# Designing a minibinder against bacterial phosphoglycerate mutase

Target, a bacterial 2,3-diphosphoglycerate-dependent phosphoglycerate mutase: MELYLLRHGASTANEQRLVCGAEDFPLSQTGVAQASKVCRYLERIAFTRIYTSSLTRARSTIAPLVNPRCTVRVEQEIVELNTGAYSHWTLDKLWAMDARYQRPWLTPDLSYPQGECFREMVSRITGWFDRESRVWEQDETVLVVGHEGTLRSILLRLLGLDLSDYPDFPIGNCDLLNATIAPGHATTYRHIPLTSLADPS

Starting binder, 74 residues: NLESTRNYIELKIMYLEMHADDVDSEELDDTVEALYDLVNEYVDDLERAGASRRVREEGRELQRQVREIRRRRQ

The site runs from the target's helical residues T56, R59, S60, A63 and P64, through a loop carrying V66, N67 and P68, to a strand containing V72. The binder lays its first helix along this stretch and also reaches target V32. All structures and binding outcomes here are computational estimates, and none has been measured. Each step makes a substitution in the working design, the best binder so far.

## M to I at position 14

The predicted affinity with I at position 14 roughly equals that of the working design. Binder M14, in the first helix, rests against target T56 and R59. The branched isoleucine keeps R59 and exchanges T56 for S60 and A63, while binder N7 picks up target V74. Either hydrophobic shape seems adequate, and M14 stays.

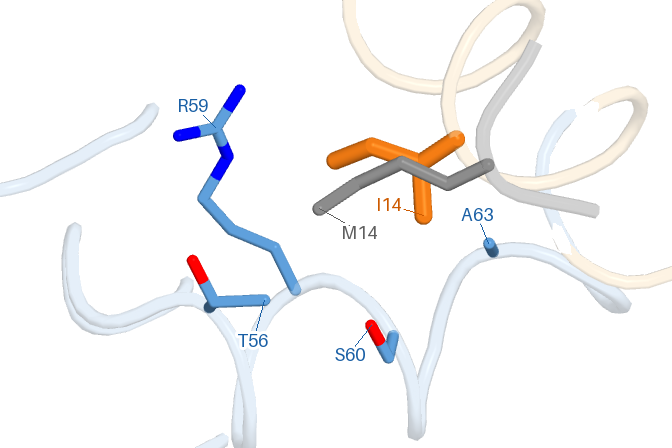
M to I at position 14 beside target T56, R59, S60 and A63, with the old side chain gray, the new one orange and target residues blue. Here and below, any dashes link polar atoms that lie close in one sampled model; the text counts only contacts that most of the models share.

## D to E at position 22

The modelled interaction of the E22 variant keeps about the same strength. This binder loop position makes no lasting contact with the target as either residue, so lengthening the acidic side chain has little to act on. D22 stays.

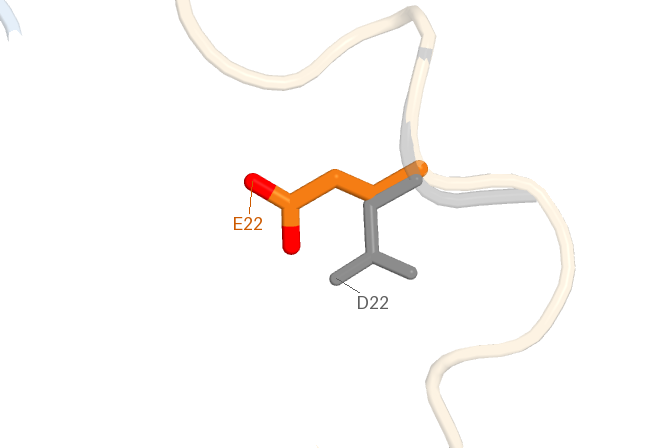
D to E at position 22, with no target residue near enough to draw.

## L to D at position 11

Judged against the working design, D at position 11 confers greatly diminished predicted binding. Binder L11 sits midway along the first helix, against target R59, V66 and V72. The variant has no reliable docked arrangement to inspect, but burying a carboxylate beside valines is probably costly, even with an arginine nearby. L11 stays.

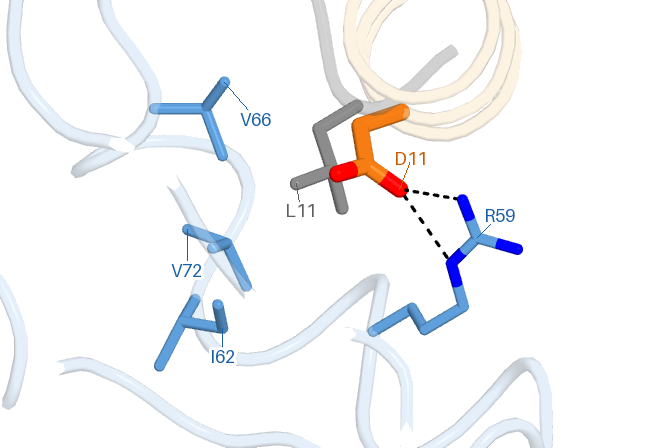
L to D at position 11, with target R59, I62, V66 and V72.

## Y to R at position 8

The model suggests that R at position 8 leaves affinity far lower than before. Binder Y8 lies against the target loop at V66, N67 and P68. With arginine, the binder cannot be placed with confidence; a long, charged side chain may be a poor match for this uncharged patch. Y8 stays.

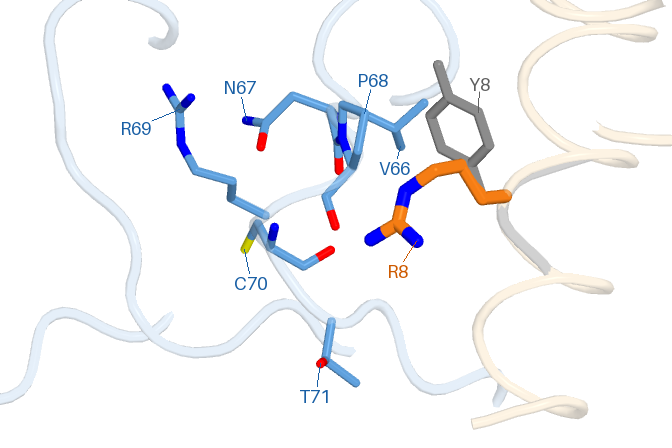
Y to R at position 8, with the variant overlaid on the earlier design's pose near the target segment V66 to T71.

## L to Y at position 38

The predicted affinity conferred by Y at position 38 far exceeds that of the working design. Binder L38, in the second helix, has no persistent target contact, whereas tyrosine reaches P68. Aromatic rings pack well against proline, which may explain part of the gain.

The first helix also adjusts. Binder S4 gains a hydrogen bond to the backbone of target V72, and N7 packs against V72 and V74, while L11 loses V72 and M14 loses T56. Y38 joins the working design.

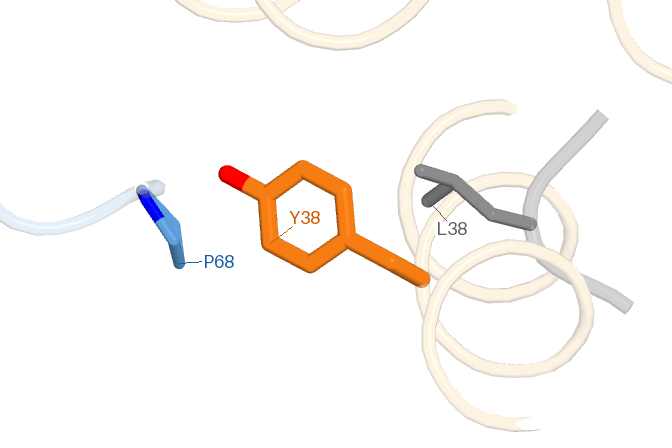
L to Y at position 38, with target P68.

## H to S at position 19

The S19 variant is predicted to keep about the strength of the working design. Binder H19 only grazes target V32 and S36, and serine makes no consistent contact. The histidine apparently contributes little, but with nothing gained, it stays.

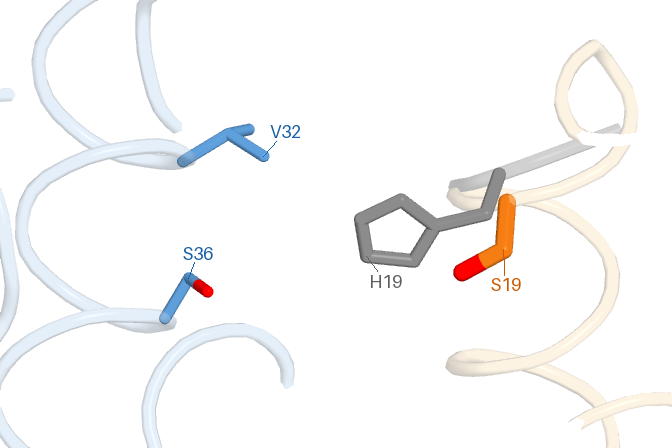
H to S at position 19, with target V32 and S36.

## N to S at position 7

Judged against the working design, S at position 7 confers diminished predicted binding. Binder N7 hydrogen-bonds to the backbone of target V72 and packs against V72 and V74. Serine keeps only the V72 packing, and binder K12 loses hydrogen bonds to the backbone of target A63 and P64. Serine is polar too, but probably too short to reach the strand's backbone from here. N7 stays.

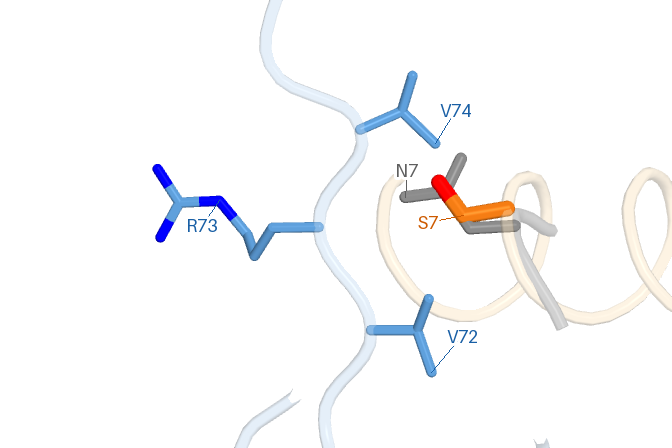
N to S at position 7, with target V72, R73 and V74.

## K to Y at position 12

The model suggests that Y at position 12 leaves affinity much lower than before. Binder K12 packs against target V66 and hydrogen-bonds to the backbone of A63, P64 and V66. Lysine's flexible, positive tip suits the carbonyls exposed where a helix ends, and a rigid ring probably cannot replace it. The variant yields no dependable pose, and K12 stays.

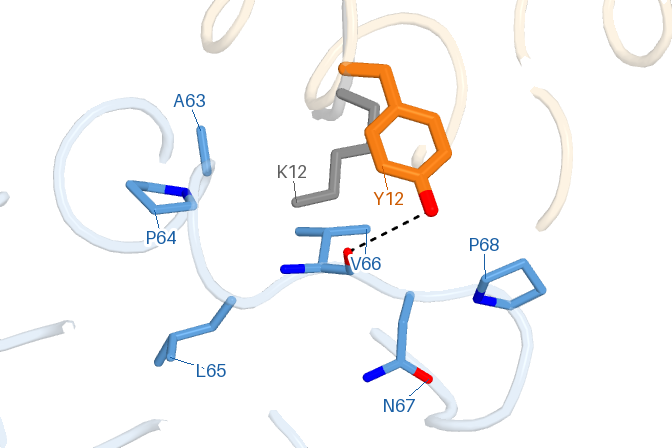
K to Y at position 12, with the target segment A63 to P68.

## Y to V at position 8

The computed affinity with V at position 8 exceeds that of the working design. The tyrosine lies against target V66, N67 and P68; valine touches N67 and V72 instead. Binder K12 gives up its hydrogen bond to target A63.

Together with the arginine result, this suggests that a compact, nonpolar residue fits best between loop and strand, at least with binder Y38 now covering P68. V8 is carried forward.

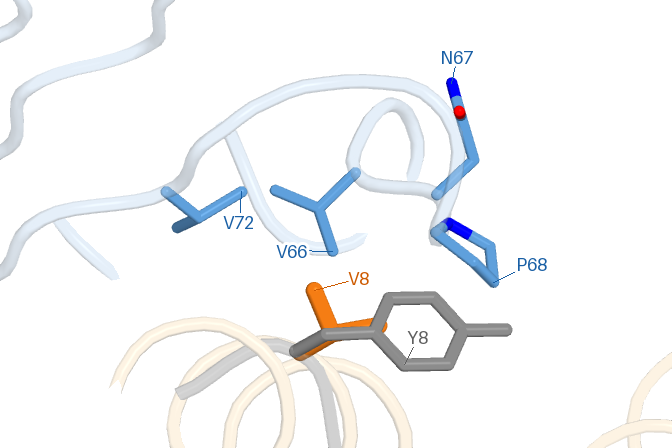
Y to V at position 8, with target V66, N67, P68 and V72.

## H to F at position 19

The modelled interaction of the F19 variant is about as strong as before. Where binder H19 brushes target V32 and S36, phenylalanine packs against V32, A35 and P64. However, binder M18 loses V32, and K12 loses its hydrogen bond to P64. These changes may cancel, or this edge of the site may matter little, as serine also suggests. H19 stays.

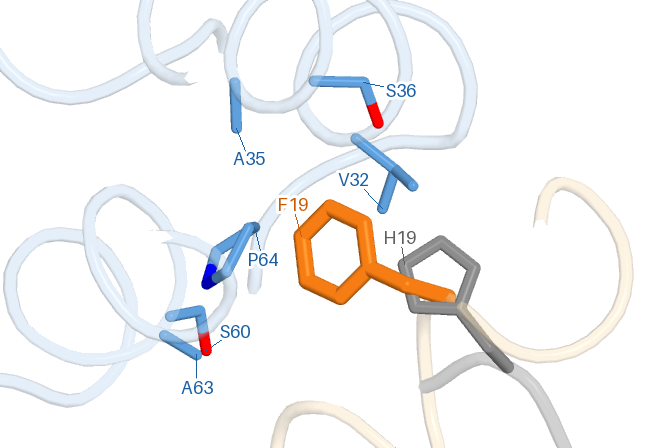
H to F at position 19, with target V32, A35, S36, S60, A63 and P64.

## S to A at position 4

Judged against the working design, A at position 4 confers sharply diminished predicted binding. Binder S4, early in the first helix, packs against target T71 and hydrogen-bonds to the backbone of V72. Alanine only skims V72, and a regained contact between binder L11 and V72 does not compensate. Since alanine is serine without its hydroxyl, that group is the likely anchor. S4 stays.

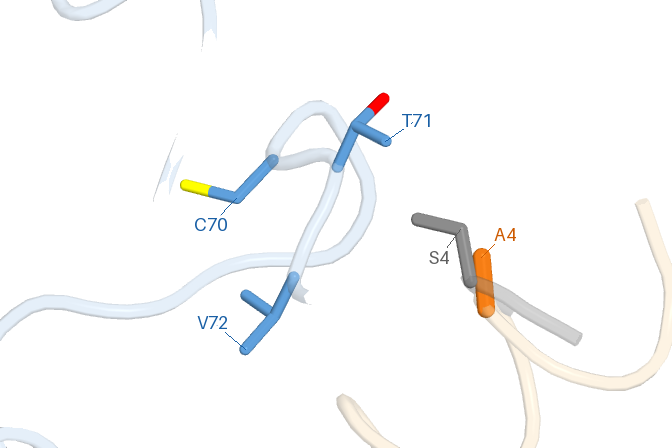
S to A at position 4, with target C70, T71 and V72.

## L to F at position 11

The model suggests that F at position 11 leaves affinity lower than before. Binder L11 now contacts target R59, A63 and V66. Phenylalanine adds I62, V72 and V74, while binder V8 gains P68 and K12 gains N67.

Yet binder S4 loses its hydrogen bond to V72, and N7 loses its packing against V72 and V74. The larger ring may push the start of the helix off the strand, costing more than the extra contacts return. L11 stays.

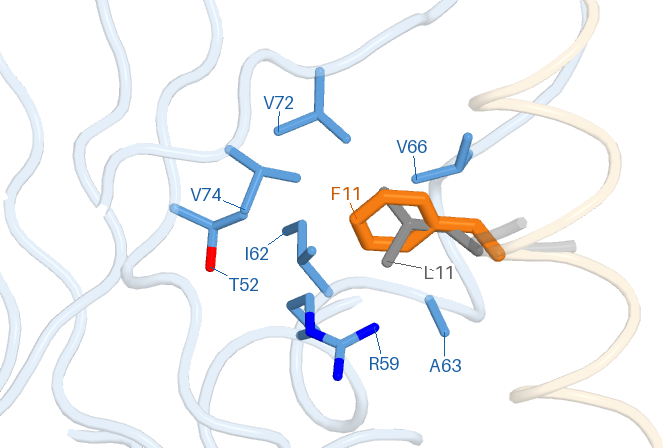
L to F at position 11, with target T52, R59, I62, A63, V66, V72 and V74.

## S to L at position 4

The predicted affinity conferred by L at position 4 trails far behind that of the working design. Leucine keeps serine's contact with target T71 but cannot form its hydrogen bond to V72. Binder N7 and V8 lose their packing against V72, which L11 picks up, and K12 loses its bond to P64. Small and large nonpolar residues both do poorly, again implicating the hydroxyl. S4 stays.

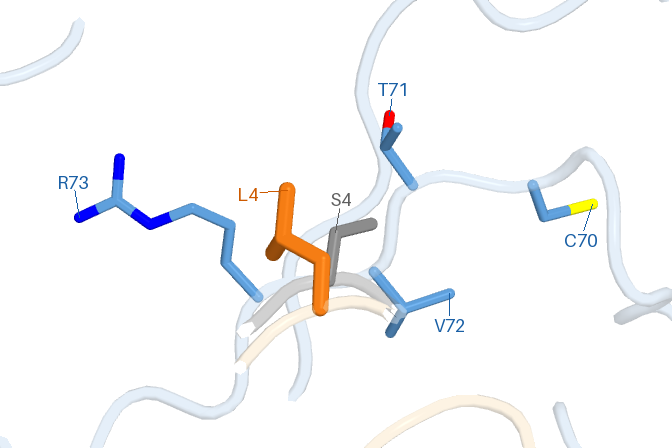
S to L at position 4, with target C70, T71, V72 and R73.

## N to D at position 1

The interaction made by the D1 variant gains predicted strength over the working design. Binder N1, in the loop before the first helix, has no stable partner on the target. Aspartate forms a salt bridge with target R73, and binder E3 now packs against that arginine too. The two residues are similar in size, so the added negative charge is the likely cause. D1 is carried forward.

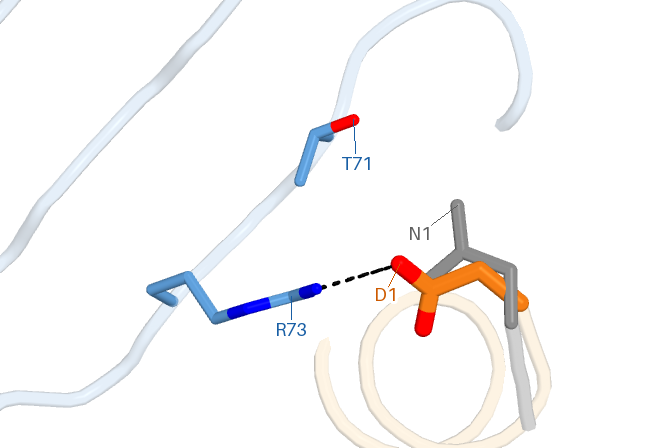
N to D at position 1, with target T71 and R73.

## D to E at position 22

Judged against the updated working design, E at position 22 again confers essentially no change in predicted binding. Neither acid holds a target contact from this loop, and D22 stays.

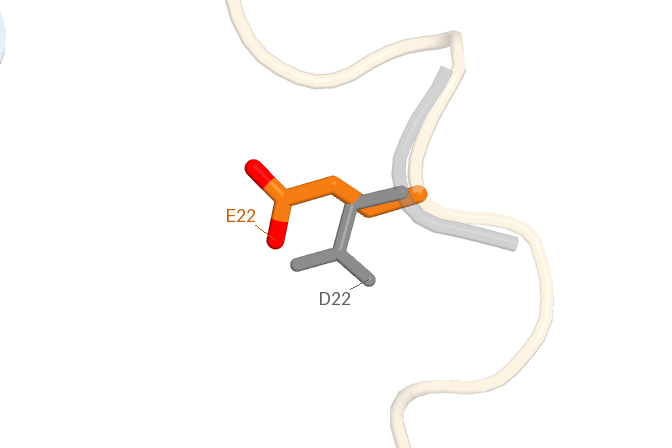
D to E at position 22, with no target residue within drawing range.

## The resulting design

The best design overall: DLESTRNVIELKIMYLEMHADDVDSEELDDTVEALYDYVNEYVDDLERAGASRRVREEGRELQRQVREIRRRRQ

It carries D1, V8 and Y38, has a confidently modelled interface, and is predicted to bind far better than the starting binder.

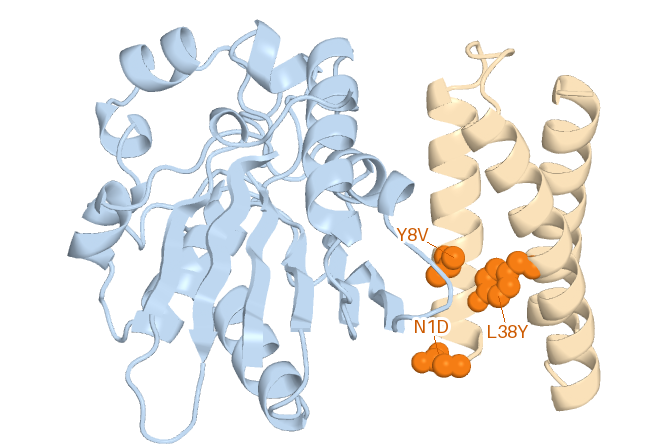
The whole final complex, with the target pale blue, the binder pale orange and side chains that differ from the start as orange spheres.

## What this target wants from a binder

The predictions favor a helix that hydrogen-bonds to exposed target backbone on both sides of a hydrophobic center. Binder S4 bonds to C70 and V72, N7 to V72, and K12 to P64 and V66. Between these anchors, they favor a compact nonpolar residue at position 8 and leucine at 11. At the margins, they favor tyrosine at 38 against target P68 and an acid at 1 facing R73.

Binder position 14 accepts either hydrophobic residue tried, and 19 and 22 tolerate the substitutions made. Binder Y15 and M18 add packing, and E27 forms a salt bridge with target R40, but their importance is untested.

The predictions argue against removing the hydroxyl at 4, shortening N7, replacing K12 with a ring, or putting arginine at 8 or aspartate at 11. They also disfavor extra bulk at 11, where broader packing comes with a looser hold on the target's strand.